The target is HsaB, the reductase subunit of a flavin-dependent monooxygenase from Pseudomonadota.

Target sequence: MHHDFDRQALKKAFGGFPSGVTVVTTCRGETPVGFTVSSFTSVSLTPPLLLFCIDKGSDNIDTYRDADHFAVNVLAHDHANLSNRFATDMENRFDGVDWEMSALGNPLISGAVSQFDCTTHDIVDAGDHLIIIGLVVALDSNDTTSLGYYRGRYLELNA

Starting binder sequence: SEEIEELKKVAEELLEENKDLLDEAELKDLQDFFNGLIKKFEKANAPDDKTSPPGPDFSDAELVKEIMRNEVEEVLEKKRAKAAAQ

Backbone model:
């Protein structure tokens, strides 16, 4: 393997692209599972598809790999604490979090800008990550301002 | 490493400084959160870790300290706001 940049240079260059922040949720049996993802992308309107990426080294990789359904929760401007919580290695991530179960059995984070309730459409093996594509079967959204992420820092998106 | 021990010290100091302002459940939750942050920092800086997950990057010790301090302030602000609303 040879190229003229190292891993740190690549990570820095990726960080030049600002993003929103999501929490992708599902269940392992009866237990809610969630993790913070900035790699969300809308994919298709017909059919309604989205994707996110997950590191194969994640503690929850098998849960997401095997899940038949999941939800994507787009975080609001005042949700930096939730973003950090779902990005941190801790037990009981959902304790103290305001959420409710979707019809498909996915946790929906209350106050999120958008909630997408999905069935798993396809999974693509992509190096050290999986790309998980979801078919959106239900959604809810509101007009609150989104949480932004840029170069390792949160920002408020003012329109 | 020195940065990990410094992060542990900051976490301990934040819990001790605020122990009279927070109840037992809040302190436990903060402690679990701080331990999780330190664990993420350690993994992000491990010599043989070749993966970088999508989402927040916790490899900067000064950023991790800032997150710890901000979390305490946010918990306290929520308690004050809840008390004022009721």
């Amino acid at each position: 393997m040879h190229h003229d940049f190292d891993r740190q240079a690549l990570k820095k260059a990726f960080g030049g692209f600002p993003s929103g922040v999501t929490v992708v949720t599902t269940c392992r049996g009866e237990t809610p599972v969630g993790f913070t993802v900035s790699s969300f992308t809308s994919v298709s309107l017909t059919p309604p598809l989205l994707l996110f990426c997950i590191d194969k080294g994640s503690d929850n990789i098998d849960t997401y790999r095997d899940a038949d359904h999941f939800a994507v929760n787009v975080l609001a401007h005042d949700h930096a604490n939730l973003s950090n919580r779902f990005a941190t290695d801790m037990e009981n991530r959902f304790d103290g979090v305001d959420w409710e179960m979707s019809a498909l059995g996915n946790p929906l984070i209350s106050g999120a800008v958008s909630q997408f309730d999905c069935t798993t459409h396809d999974i693509v093996d992509a190096g050290d990550h999986l790309i998980i594509i979801g078919l959106v079967v239900a959604l809810d959204s509101n007009d609150t301002t989104s949480l932004g992420y840029y170069r390792g820092r949160y920002l408020e998106l003012n329109a | 490493s020195e940065e990990i021990e410094e992060l542990k010290k900051v976490a301990e100091e934040l819990l001790e400084e605020n122990k009279d302002l927070l109840d037992e459940a809040e302190l436990k939750d903060l402690q679990d959160f701080f331990n999780g942050l330190i664990k993420k920092f350690e993994k992000a800086n491990a010599p043989d870790d070749k993966t970088s997950p999508p989402g927040p990057d916790f490899s900067d010790a000064e950023l991790v300290k800032e997150i710890m301090r901000n979390e305490v302030e946010e918990v306290l602000e929520k308690k004050r706001a809840k008390a004022a609303a009721q």

All structures and effects on binding are computed rather than measured, and they may be mistaken.

The first variant applies F33Q, T51S, P53E and L63F to the starting binder, which serves as the template, and is predicted to leave binding about the same. In helix 2, binder F33 lies against target N84, R85, T88 and M90, whereas Q33 reaches only M90. Binder K40 also loses its packing. A new backbone hydrogen bond from loop residue S51 to target R7 may compensate. The edits are not kept.

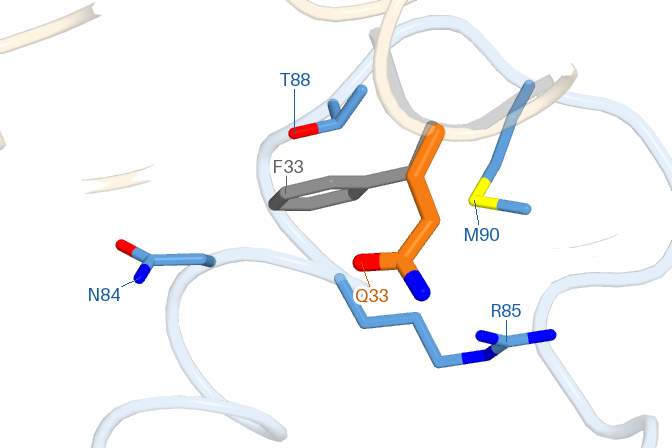
F33Q is shown with the old side chain in gray, the new one in orange and target N84, R85, T88 and M90 in blue. Throughout, dashed lines are the polar contacts of just the one model drawn; a bond that most other predictions lack is treated as absent in the text.

Together, D29A, K50R, F58V and E71R are predicted to diminish binding sharply. The variant cannot be placed reliably on the target. In the template, binder D29 forms a salt bridge with target R85 and binder F58 rests on target A87, so losing the charge and the ring are both plausible causes.

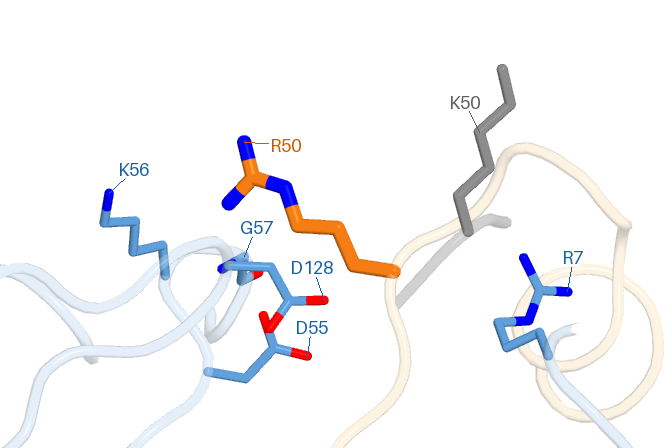
K50R is shown with target R7, D55, K56, G57 and D128.

Pairing F33D with G55D greatly diminishes predicted binding, and no dependable pose emerges. One aspartate replaces a ring that covers target M90 and its neighbors. The other replaces a loop glycine whose backbone hydrogen-bonds to target S38 and Y149. Either site may be too enclosed for a carboxylate.

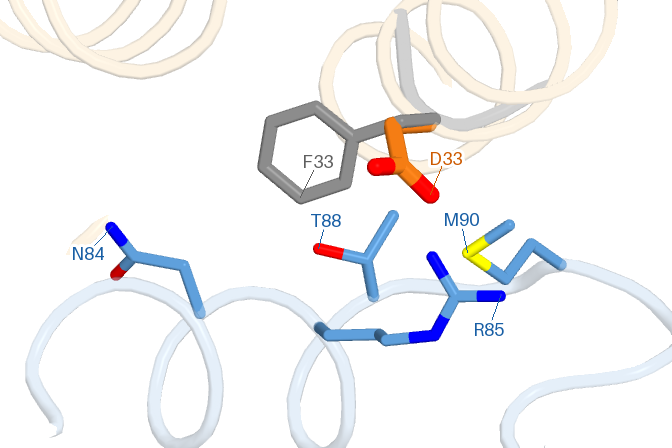
F33D is shown near target N84, R85, T88 and M90, with the variant laid onto the template's pose.

With F33L, K43R, L63F and E66A, predicted binding is essentially unchanged, and the template stays. Binder L33 contacts only target M90, and the salt bridges from binder K43 to target D89 and binder E66 to target R153 disappear. New hydrogen bonds to target G57, R7 and N84 may offset these losses.

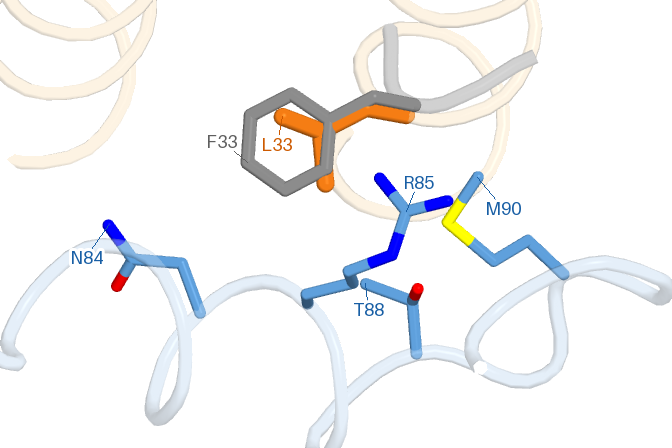
F33L is shown beside target N84, R85, T88 and M90.

The combination of G36Y, K43M, E66D and K78T is predicted to diminish binding severely, and its placement is uncertain. Binder G36 sits close to target T88 and D89, where a tyrosine may not fit. M43 cannot form the salt bridge to target D89, although the preceding variant tolerates that loss.

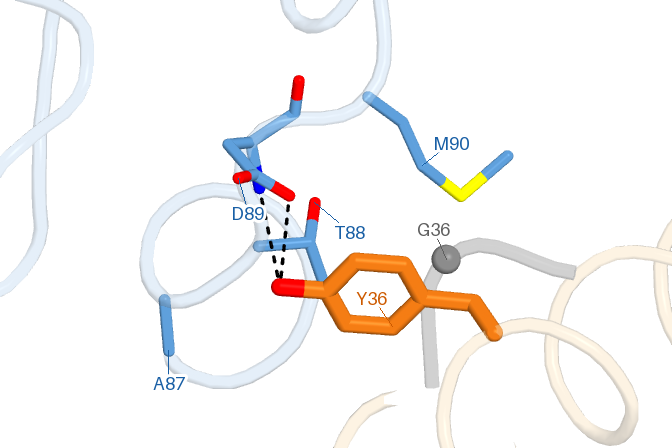
G36Y is shown with target A87, T88, D89 and M90.

A variant carrying P53I and E71M is predicted to boost binding. In the loop, binder P53 only grazes target D55, while I53 packs against target K11 and F14, whose aliphatic chain and ring suit a branched hydrocarbon. In helix 3, M71 turns a marginal contact with target N81 into packing. Binder D49 and T51 also gain hydrogen bonds to target R7 and K11, respectively. The two edits cannot be credited separately, and both enter the template.

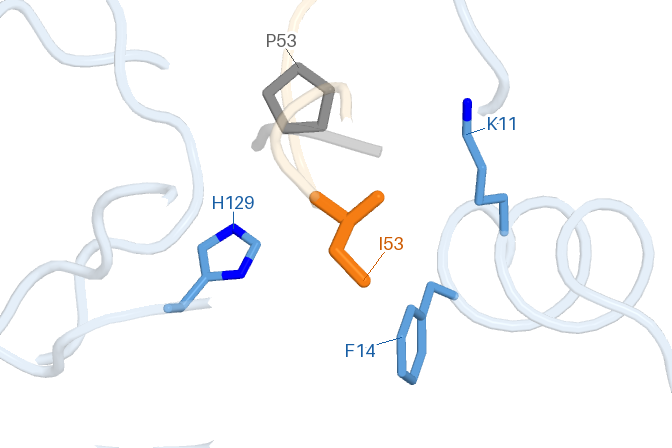
P53I is shown near target K11, F14 and H129, with the old binder laid onto the new pose.

Introducing L37Y and L63A is predicted to diminish binding greatly, leaving no trustworthy model of the complex. Binder L37, in helix 2, hardly reaches target T88, so a ring there may instead disturb the binder's own packing. Alanine at 63 removes most of a side chain that rests on target R153.

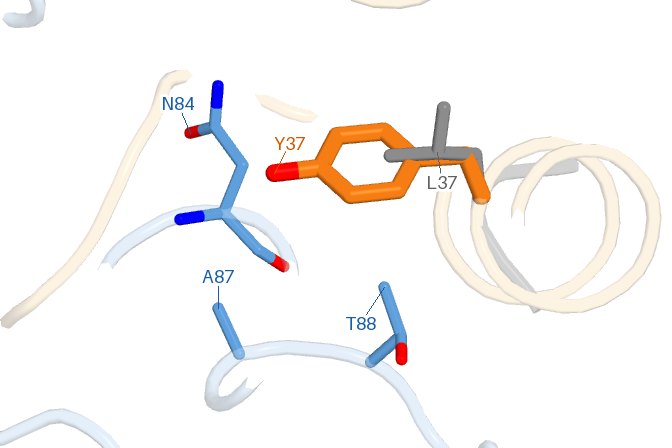
L37Y is shown with target N84, A87 and T88.

F33W with N70T strongly diminishes predicted binding, and the pose is unresolved. Tryptophan may be too bulky for the space that binder F33 occupies among target N84, R85, T88 and M90. The beta-branched threonine could also unsettle helix 3 near target N81.

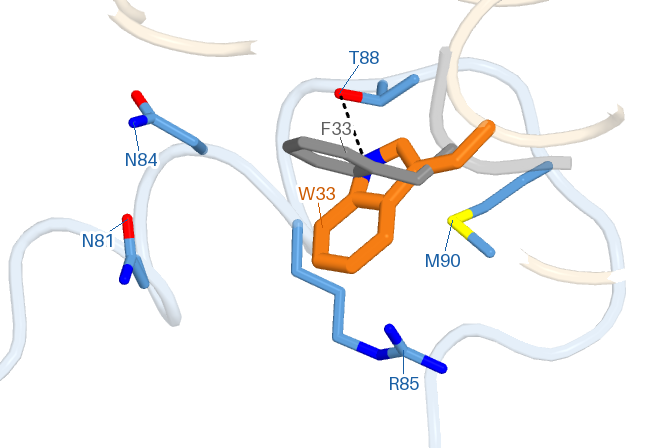
F33W is shown beside target N81, N84, R85, T88 and M90.

For L37K and D60N, the prediction is much diminished binding, without a reliable bound structure. Binder L37 and D60 only brush target T88 and R153, respectively, so their contacts do not explain the result. Exchanging leucine for a charged residue may destabilize the binder itself.

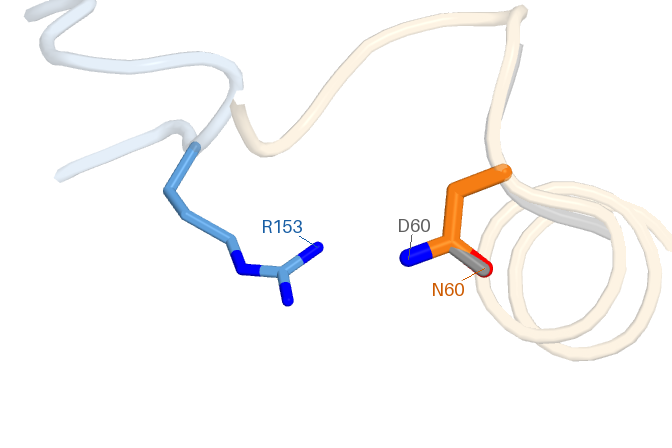
D60N is shown near target R153, with the variant laid onto the template's pose.

The edits L37F and F58L are predicted to diminish binding steeply, and no clear pose is found. Both preserve hydrophobic character, which suggests that shape matters at binder position 37, at position 58 over target A87, or at both.

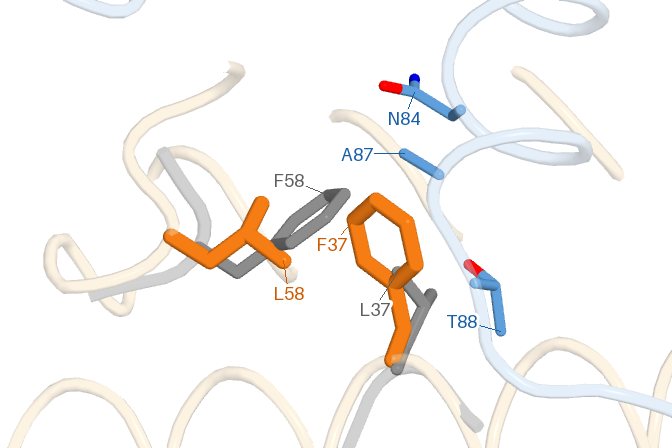
L37F and F58L are shown with target N84, A87 and T88.

Combining D32I, K40R, K43N and F58M is predicted to diminish binding by a wide margin. Binder I32 gains packing against target M90, and R40 trades a salt bridge with target D89 for hydrogen bonds to target A87 and T88. However, binder N43 and M58 make no lasting contact, binder I53 leaves target K11, and binder P56 leaves target T36 and A87. The F58 ring may help seat the whole loop, although this variant does not isolate it.

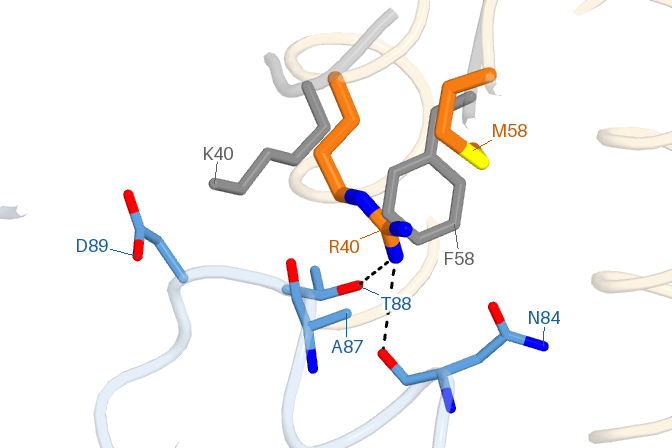
K40R and F58M are shown with target N84, A87, T88 and D89.

When F33Y accompanies the reversion I53P, predicted binding is greatly diminished. Binder Y33 still meets target N84, R85 and M90 but no longer T88, and binder K40 loses its packing nearby. Proline at 53 gives up target K11 and F14, and the hydrogen bond from binder T51 to target K11 goes too. Both regions may contribute.

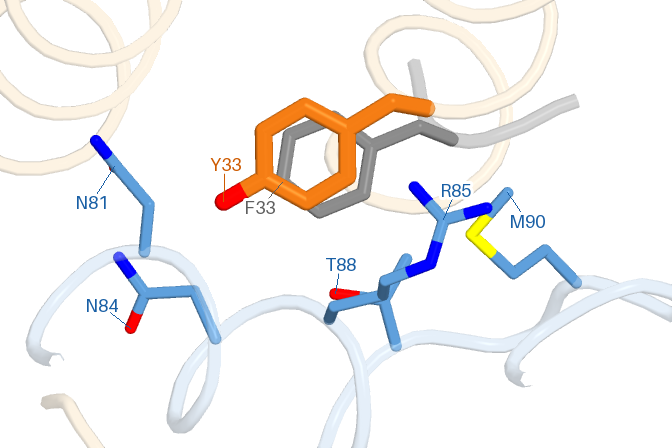
F33Y is shown beside target N81, N84, R85, T88 and M90.

The pair P54F and L63W is predicted to boost binding greatly. Binder P54 contacts only target S39, whereas F54 packs against target V37, S39, C53 and H129 and hydrogen-bonds through its backbone to target S38. Replacing proline frees a backbone NH, and the ring appears to fill a largely unused site. Binder W63 extends from target R153 to Y154, binder F58 gains target N84, and binder D60 forms a salt bridge with target R153. Both edits pass into the template.

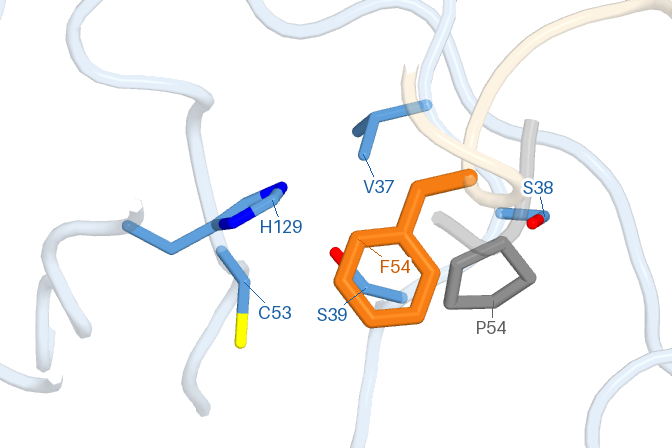
P54F is shown with target V37, S38, S39, C53 and H129.

S52D and R69E make little difference to predicted binding and are not adopted. Binder D52 gains a hydrogen bond to target H129 but lies against the like-charged target D55, and these effects may cancel. Binder position 69 has no stable target contact with either side chain.

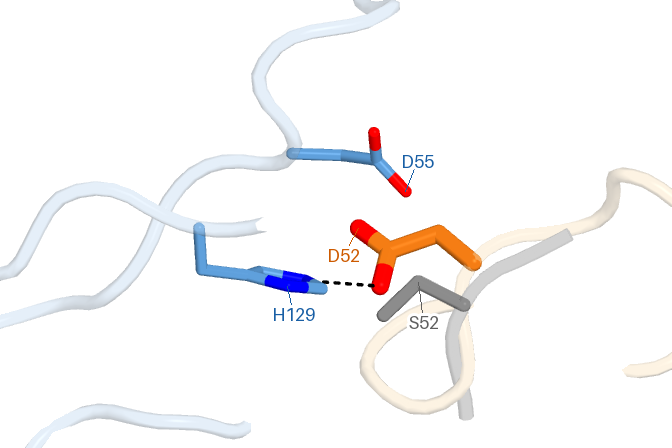
S52D is shown near target D55 and H129.

With D29W, D32L, D49Y and N70S, binding is predicted to hold roughly level, so the template is retained. Binder W29 exchanges the salt bridge to target R85 for packing against target R85, M90 and D95 and a hydrogen bond to the target N92 backbone. Binder S70 adds a hydrogen bond to target N81. These gains may be balanced by binder Y49, which loses a hydrogen bond to target R7 and a salt bridge with target K11.

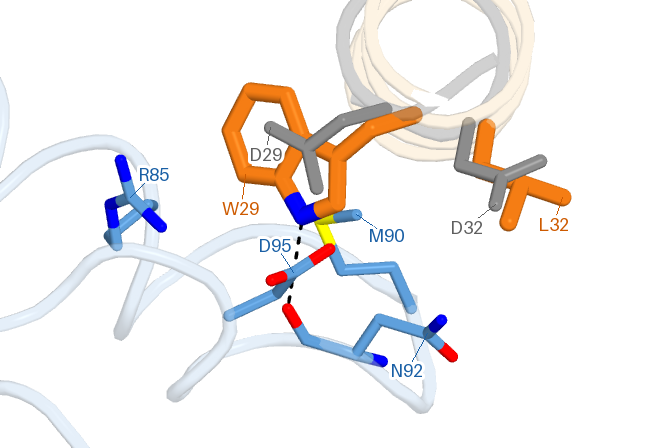
D29W and D32L are shown with target R85, M90, N92 and D95.

The set K40E, S52D, G55A and W63V is predicted to boost binding and becomes the template. The contacts do not explain the gain. Salt bridges from binder K40 to target D89 and binder D60 to target R153 are lost, A55 drops a backbone hydrogen bond to target Y149, and V63 has no persistent target contact. Binder D52 again hydrogen-bonds to target H129, but it does so in the earlier, neutral variant as well.

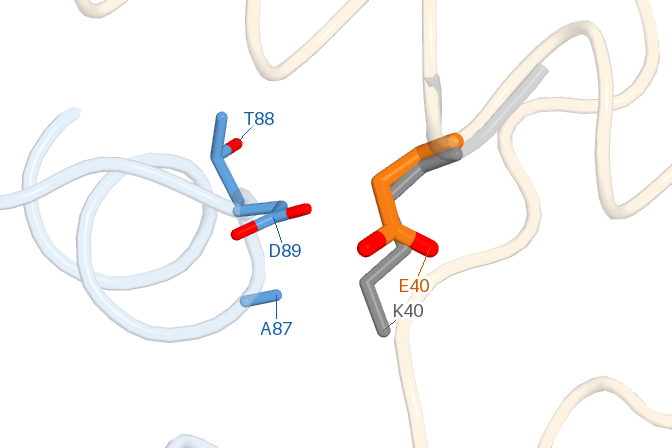
K40E is shown beside target A87, T88 and D89.

Applying K39R, E40Y, V63L and E74D is predicted to diminish binding, and the template stands. Binder R39 gains a salt bridge and a hydrogen bond to target D89, while binder Y40 and L63 only skim the surface. The shorter D74 still touches target N81 but no longer hydrogen-bonds to it, which may account for part of the decline.

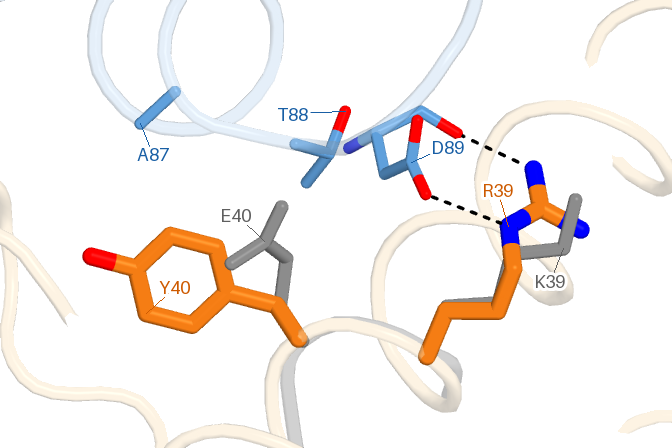
E40Y and K39R are shown with target A87, T88 and D89.

The best design carries K40E, S52D, P53I, P54F, G55A, L63V and E71M. Together these edits are predicted to boost binding greatly over the start, and the interface is modelled with confidence.

Final binder sequence: SEEIEELKKVAEELLEENKDLLDEAELKDLQDFFNGLIKEFEKANAPDDKTDIFAPDFSDAEVVKEIMRNMVEEVLEKKRAKAAAQ

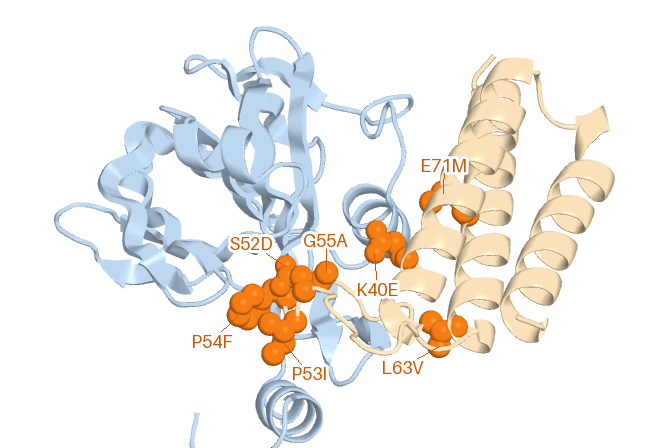
The whole final complex is shown with the target in pale blue, the binder in pale orange and the side chains that differ from the start as orange spheres.

The predictions favor a binder whose loop presents hydrophobic side chains, although every edit is tested alongside others and individual roles remain inferences. Position 53 suits a branched aliphatic residue against target K11 and F14. Position 54 suits an aromatic ring among target V37, S39, C53 and H129, with a backbone free to bond to target S38. Binder P56 and F58 cover target T36, N84 and A87, while binder D49 and D57 supply polar links to target R7, K11 and Y149.

On the helices, the favored design keeps F33 against target N84, R85, T88 and M90, pairs D29 with target R85, and gathers N70, M71 and E74 around target N81. Salt bridges to target D89 and R153 appear dispensable, as does a large side chain at binder position 63. Leucine and glutamine at binder position 33 occur in neutral variants, but aspartate, tyrosine and tryptophan occur only in variants with much weaker predicted binding. The same holds for every tested replacement of binder L37 or F58, for tyrosine at 36 and for aspartate at 55, so the predictions favor avoiding these changes.